Our target is a YbgC/YbaW family acyl-CoA thioester hydrolase from Arthrobacter: MDQPVNVVHSRKLRVALGDVDAARVIYFPAVFRWHEYNFSEWLALRYKPLSELLASGFGLPVVNCSATYTTSIRQDDVVRLDSWVADVGESSFTFGTSVLSGDDTASTVETRHVWVKIAHDGTFASAGLPPELRGEMAG

We start from this 79-residue minibinder: GNFPVIDPDDEFTLEDYLVFKEESAKALDYIHEEYAHTDKPLNINIFGAVSPDGPGYVLEAREDEDGTIVIDIFAKKKS

Structure prediction before any mutation:
Amino acid sequence: MDQPVNVVHSRKLRVALGDVDAARVIYFPAVFRWHEYNFSEWLALRYKPLSELLASGFGLPVVNCSATYTTSIRQDDVVRLDSWVADVGESSFTFGTSVLSGDDTASTVETRHVWVKIAHDGTFASAGLPPELRGEMAG
Amino acid sequence: GNFPVIDPDDEFTLEDYLVFKEESAKALDYIHEEYAHTDKPLNINIFGAVSPDGPGYVLEAREDEDGTIVIDIFAKKKS
Repeated sequence: MDQPVNVVHSRKLRVALGDVDAARVIYFPAVFRWHEYNFSEWLALRYKPLSELLASGFGLPVVNCSATYTTSIRQDDVVRLDSWVADVGESSFTFGTSVLSGDDTASTVETRHVWVKIAHDGTFASAGLPPELRGEMAG
Repeated sequence: GNFPVIDPDDEFTLEDYLVFKEESAKALDYIHEEYAHTDKPLNINIFGAVSPDGPGYVLEAREDEDGTIVIDIFAKKKS
């Protein structure tokens, strides 16, 4: 139920003072930033950095997302961020991240990304996922 | 998730993406302030909306049978 089948990227971090509110509970946007760190690193290591894609006229904009927040994450907790890919379509996929504290999944974030060409006027046109990128989605 | 509003004919632009990101971030800040200390699990869903009336996002909150607060956010994706 909360176990990803195929983790494609993983990292640990210690929750910093800047990630928490006055009661020392994690800000919800911090989890989205951690998710974005994993997405950016996975993309850079396994395919190409997003900045290179943008310079070439391509992008991976998010078209929707979701998150769960099941148990509190507090300052100085050490968490593991496990990311996976799911629901791979012709032009799109879901990238997900579980935030684990010990054996418990404390939070999840999922974002839906669409592979697009970007015209000079900024218009996105969806296009088929590059085969090399699709190949990295199996882990 | 039962929503994205993805119509293959909908034009989606860089400007739309930036608006969606900005309004989603504002909504998450609001949700944190309202719900982070309720001692209940949360399930947050963020969808793009082409033309929501009024401000840059609308949210609907409910509590499910397990005591989880479910929050659906419809964030504007066009200026």

Let's walk across the site. In the middle, the binder's first strand pairs with a target strand, with L42, I44 and I46 making backbone hydrogen bonds to target Y69, A67 and C65. On one side, binder F12, L14, Y17 and F20 meet a largely nonpolar patch around target P61, V62, V63 and F124. On the other, binder L28, I31, H32 and H37 face target D21, V25, Y27, F28 and F32.

All the structures and outcomes here come from computation, with nothing measured at the bench. Each mutant is built on the current lead and compared with it.

We begin with K21L/G48F, and computed binding goes up sharply. In the binder's first helix, position 21 gives up a glancing contact with target E36, while the new phenylalanine in the first strand only grazes target V63, as glycine did. Elsewhere, binder Y17 gains a hydrogen bond to the backbone of target V62, and binder E11 settles against target A125. The pair may help seat these neighbours, though the direct contacts explain little. This becomes the current lead.

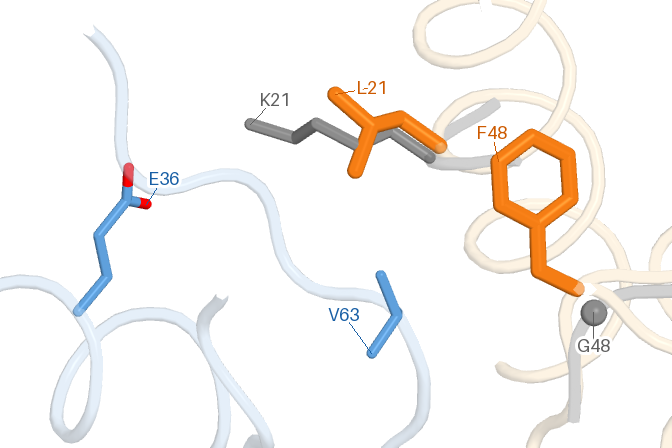
G48F and K21L are shown with target E36 and V63, with old side chains in gray, new ones in orange and target residues in blue. Dashes in these pictures mark polar contacts in a single prediction; the text counts only contacts that most of the models share.

With D9A/L42P, the modelled interaction gets much weaker. Binder L42 lies against target F28 and Y69 and shares a backbone hydrogen bond with Y69; proline keeps only the F28 contact. Having no amide hydrogen to donate, proline probably disrupts the strand pairing. New contacts, including one from binder A9 to target A125, don't compensate.

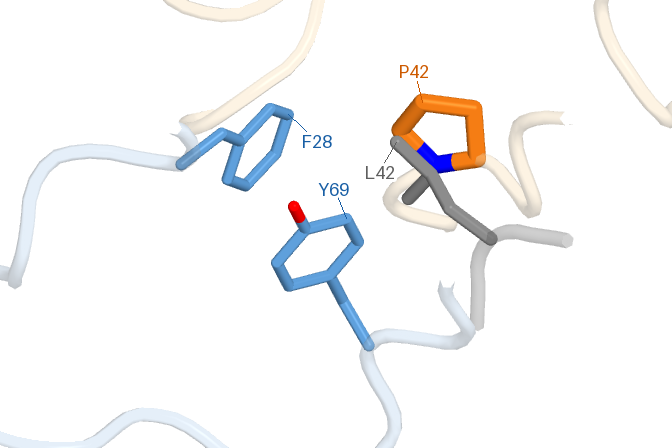
L42P is shown beside target F28 and Y69.

Next is L14E/H37L, where computed binding falls a long way. Glutamate at the start of the binder's helix keeps the backbone bond to target G122 and the contact with F124, but puts a charge beside that aromatic ring. In the loop after the helix, leucine cannot make the hydrogen bond that H37 offers target D21, and it only skims target A23 and V25. Either change could be costly.

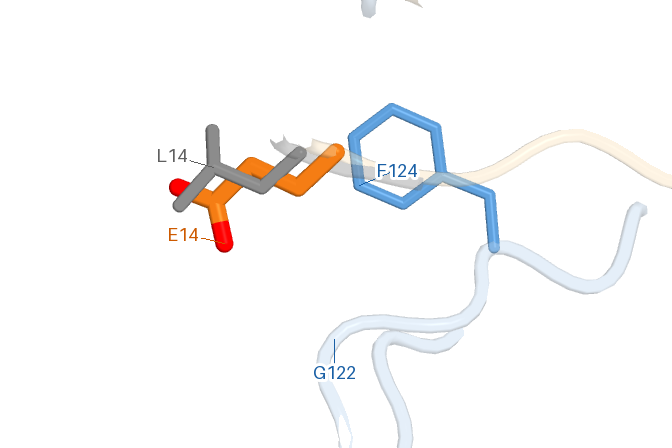
L14E appears with target G122 and F124.

H37N/I69V weakens the modelled interaction. Asparagine can form hydrogen bonds, yet here it loses both target D21 and V25, perhaps because it is shorter than histidine and lacks the ring. Position 69, in the binder's third strand, has no lasting target contact before or after. That points toward position 37, although an effect within the binder's fold remains possible.

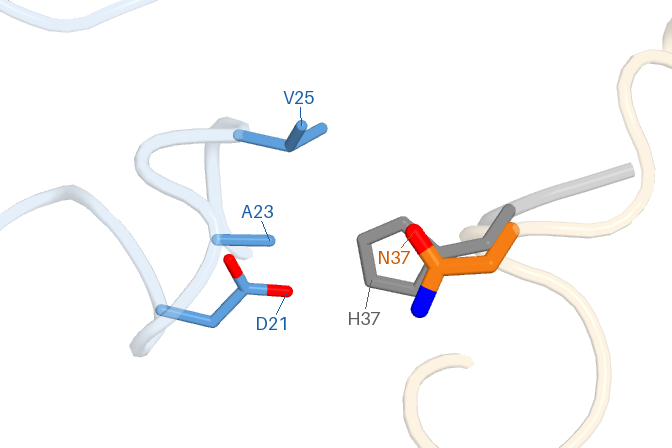
H37N is drawn with target D21, A23 and V25.

For D9S/L28G, computed binding drops steeply. Binder L28 rests on target F32, whereas glycine just brushes target P29. Glycine removes a nonpolar surface and tends to loosen helices, so it is a plausible cause. But serine at binder position 9 also loses faint contacts with target S91 and S126, and its loop neighbours P8 and E11 lose their packing.

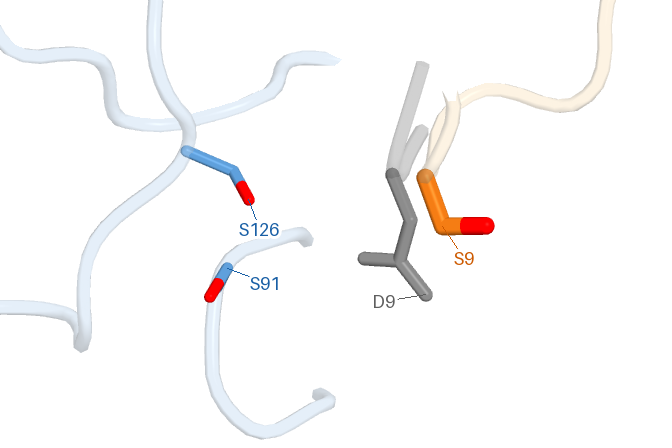
D9S is shown near target S91 and S126.

Now take L14Y/I44N: the modelled interaction becomes far weaker. In the current lead, L14 sits against target F124, and I44 pairs with target A67 while touching Y69. The mutant cannot be placed reliably on the target, so we have no new contacts to read. A bulkier ring at 14 or a polar amide at 44 could each upset nonpolar packing, but that is conjecture.

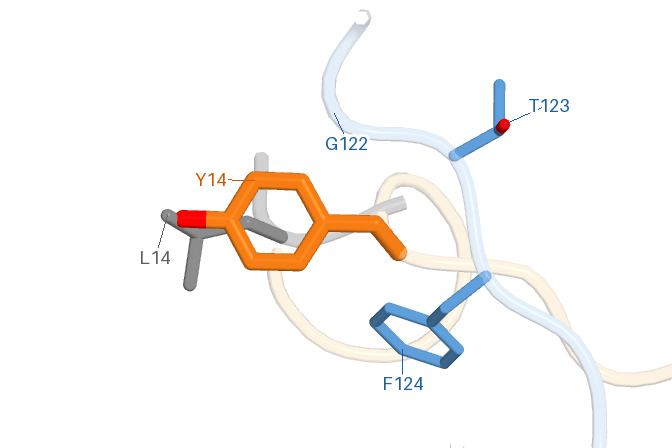
L14Y appears alongside target G122, T123 and F124.

F12M/I31V leaves computed binding about where it is. Methionine in the binder's early loop keeps both the backbone bond and the packing with target F124, while letting go of target P61 and V63. In the helix, valine still reaches target F28. Both nonpolar replacements seem tolerated, at least together, and we keep the current lead.

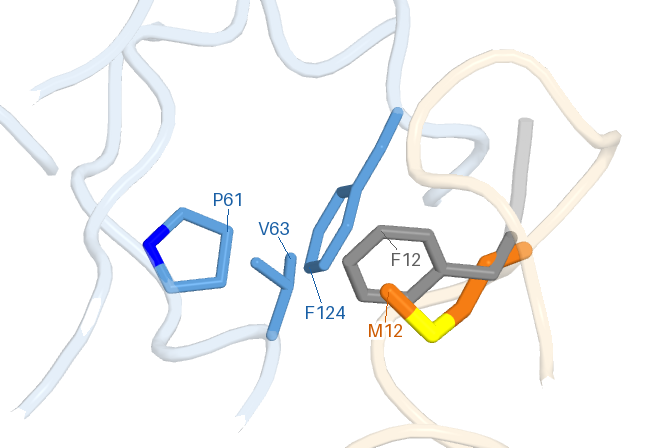
F12M is shown with target P61, V63 and F124.

Computed binding goes down with H32V/F48S. Binder H32 hydrogen-bonds to target D21 and to the backbone of F28, while lying against Y27 and F28. Valine touches target Y27 and P29, but its side chain can make neither bond. At binder position 48, serine actually gains hydrogen bonds with target V63 and N64. These apparently fail to make up for losing the histidine, the phenylalanine ring, or both.

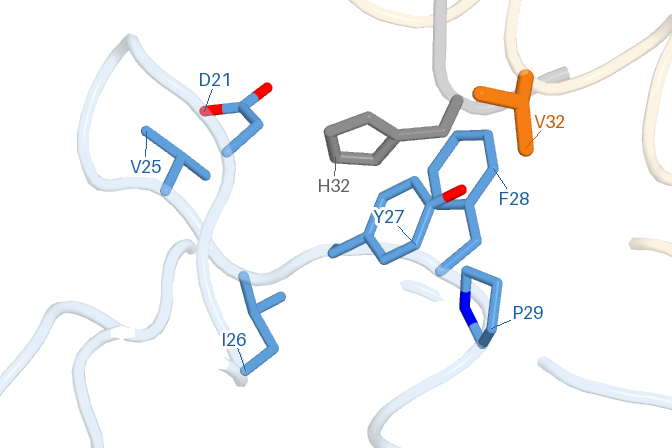
H32V is drawn among target D21, V25, I26, Y27, F28 and P29.

D9T/H37E gives a weaker modelled interaction. Threonine at binder position 9 stays at the fringe of the interface, like the aspartate it replaces. Glutamate at 37 loses the bond to target D21 and the packing against V25, and its negative charge may be unwelcome near D21. Leucine, asparagine and glutamate all lose the same contacts, which suggests that histidine's combination of shape and hydrogen bonding suits this spot.

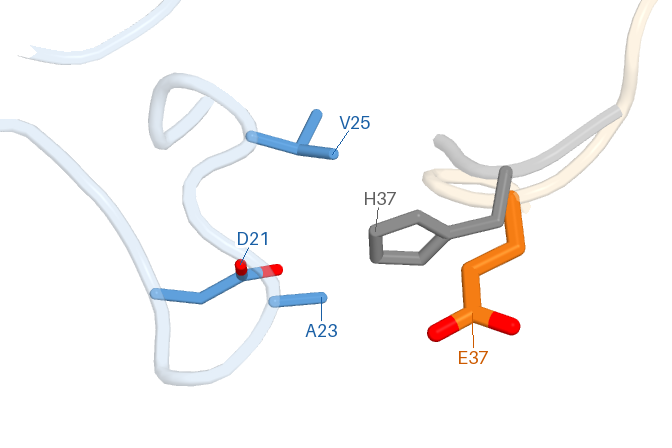
H37E appears with target D21, A23 and V25.

When we come to F12I/F20Y, computed binding goes down a great deal. Isoleucine holds on to target F124 and loses P61 and V63, just as the tolerated methionine does. In the binder's helix, F20 rests on target V62, but tyrosine finds no steady contact. The added hydroxyl is therefore a reasonable suspect, though isoleucine's branched shape could also matter.

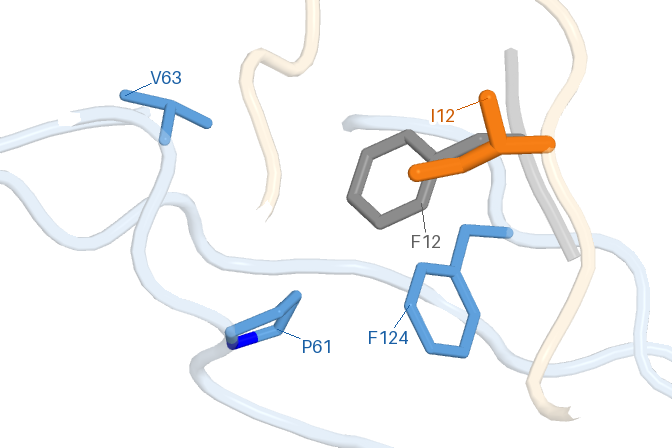
F12I is shown beside target P61, V63 and F124.

With Y17M/H32M, the modelled interaction weakens greatly. Both methionines in the binder's helix preserve some packing, M17 against target P61 and F124, and M32 against target Y27 and F28. However, position 17 loses target V62, including the bond to its backbone, and position 32 loses its bonds to target D21 and F28. Nonpolar bulk seems a poor substitute for rings that both pack and hydrogen-bond.

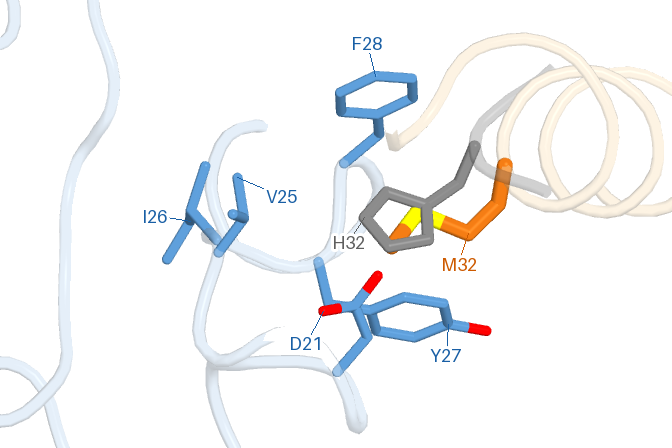
H32M is drawn with target D21, V25, I26, Y27 and F28.

With D7G/I73V, the modelled interaction gets stronger. Neither original residue has a steady target contact. Afterwards, glycine in the binder's early loop grazes target V63, and valine in the third strand remains out of contact. Binder L28 picks up target P29, while binder P8 leaves target V114. A more flexible loop or an adjusted fold might help, but the contacts don't settle it. We carry both substitutions forward in the current lead.

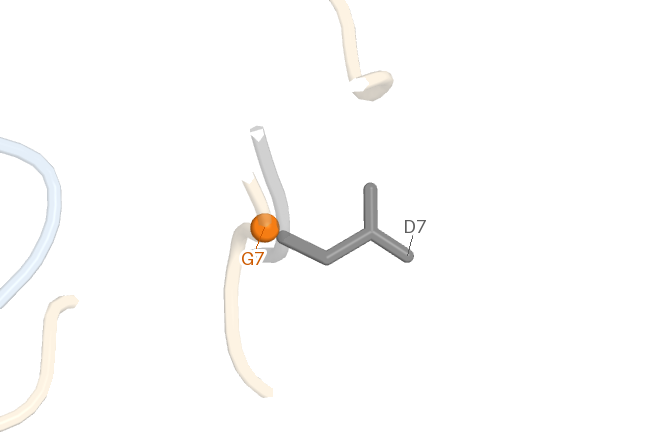
D7G is shown with no target residue close enough to draw.

E11R/I44T sends computed binding far down. In the current lead, loop residue E11 lies against target T123 and A125, and I44 meets target A67 and Y69. The mutant has no dependable bound arrangement to inspect. The same is true of the mutant carrying I44N, so I suspect that position 44 needs a substantial nonpolar side chain. Still, the charge reversal at 11 may contribute.

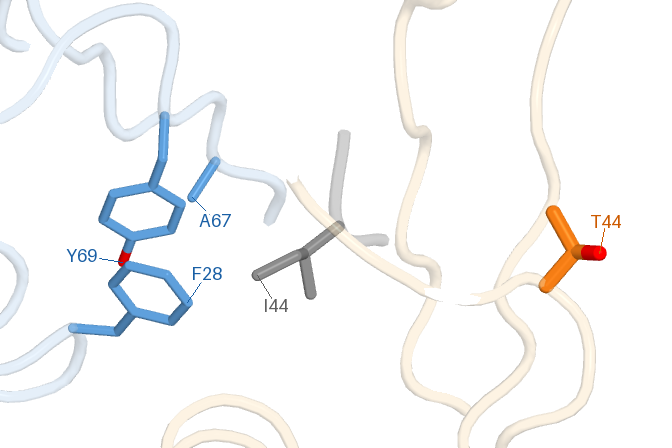
I44T is laid onto the earlier design's pose, with target F28, A67 and Y69.

For A36G/N45H, the modelled interaction is essentially unchanged. Removing the methyl group at binder position 36 loosens its contact with target F28, while histidine in the first strand meets target S66 more fully than asparagine does. Binder L28 also loses target P29, and binder H32 loses its bond to the backbone of target F28. These shifts may cancel or may simply be minor. The current lead stays.

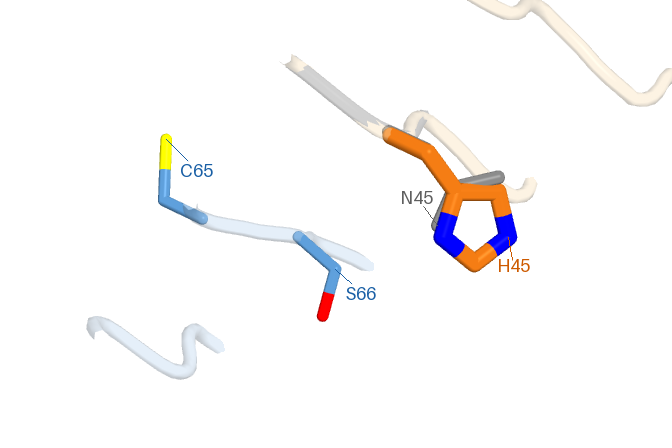
N45H appears next to target C65 and S66.

F12N/F47I lowers computed binding by a wide margin. Asparagine keeps the backbone bond to target F124 but loses the packing against P61, V63 and F124. Recall that methionine retains F124 packing, so the backbone bond alone may not be enough. In the binder's strand, position 47 gives up only a faint contact with target N64. Binder F20 also comes away from target V62, another possible cost.

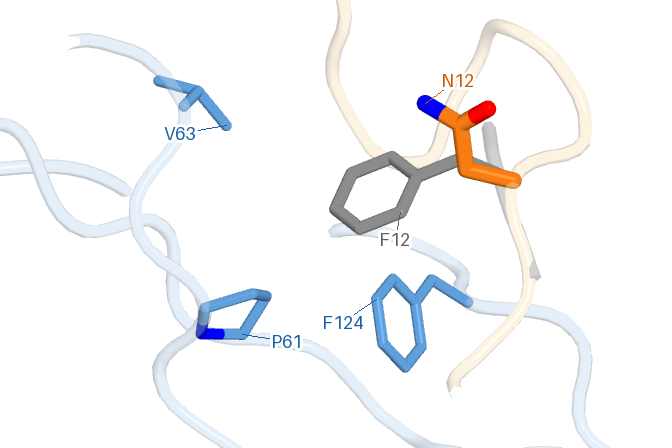
F12N is drawn with target P61, V63 and F124.

The modelled interaction gets weaker with D9Y/Y17I. Tyrosine at binder position 9 adds packing against target V114 and S126. Isoleucine at 17 keeps target P61 and F124 but loses both the packing and the hydrogen bond with V62. Methionine at 17 shows the same pattern, so that loss plausibly outweighs the added loop contacts.

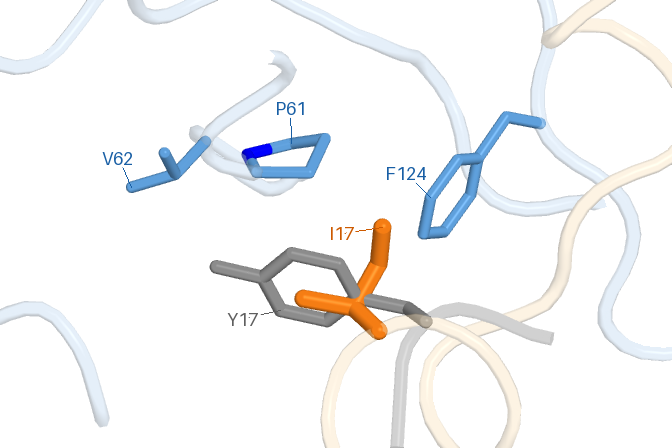
Y17I is shown alongside target P61, V62 and F124.

Turning to G7S/F48K, we see computed binding go down. In the current lead, F48 now rests against target V63, which lysine only brushes. Serine at 7 loses glycine's light contact with that same valine, and binder P8, E11 and F12 each lose some packing. A charge may suit this nonpolar surface poorly, or the loop may prefer glycine; this pair can't separate the two.

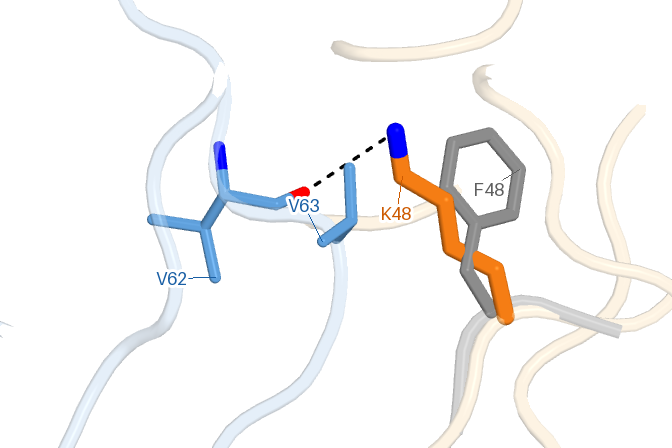
F48K appears with target V62 and V63.

That leaves K21L/G48F/D7G/I73V as the best design overall, with computed binding far above the start and a confidently predicted interface. Here is its sequence: GNFPVIGPDDEFTLEDYLVFLEESAKALDYIHEEYAHTDKPLNINIFFAVSPDGPGYVLEAREDEDGTIVIDVFAKKKS

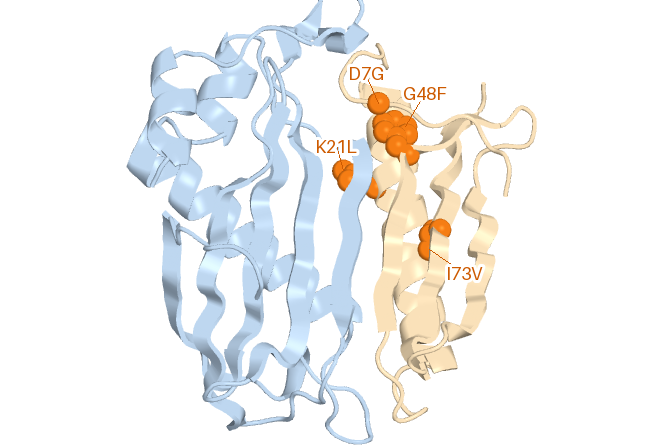
The whole final complex is shown with the target in pale blue, the binder in pale orange and the side chains that differ from the start as orange spheres.

So what does this target want from a binder? Because the substitutions come in pairs, each preference is an inference. In the middle of the site, the predictions favor an unbroken strand, with binder L42, I44 and I46 paired to target Y69, A67 and C65. They favor nonpolar side chains there, and argue against proline at 42 or a polar residue at 44.

Around target P61, V62, V63 and F124, they favor a nonpolar cluster on the binder: phenylalanine or methionine at 12, leucine at 14, phenylalanine at 20 and 48, and tyrosine at 17, which also bonds to the backbone of target V62. Mutants that bring charged or small polar side chains into this cluster all have lower computed binding.

Around target D21 and F28, they favor histidines at binder positions 32 and 37, each packing while hydrogen-bonding to D21. Beside them belong leucine at 28, rather than glycine, and isoleucine or valine at 31. Binder G7, L21 and V73 accompany the predicted gains with little or no direct contact. Above all, the predictions favor keeping the paired strand, the nonpolar cluster and both histidines intact together.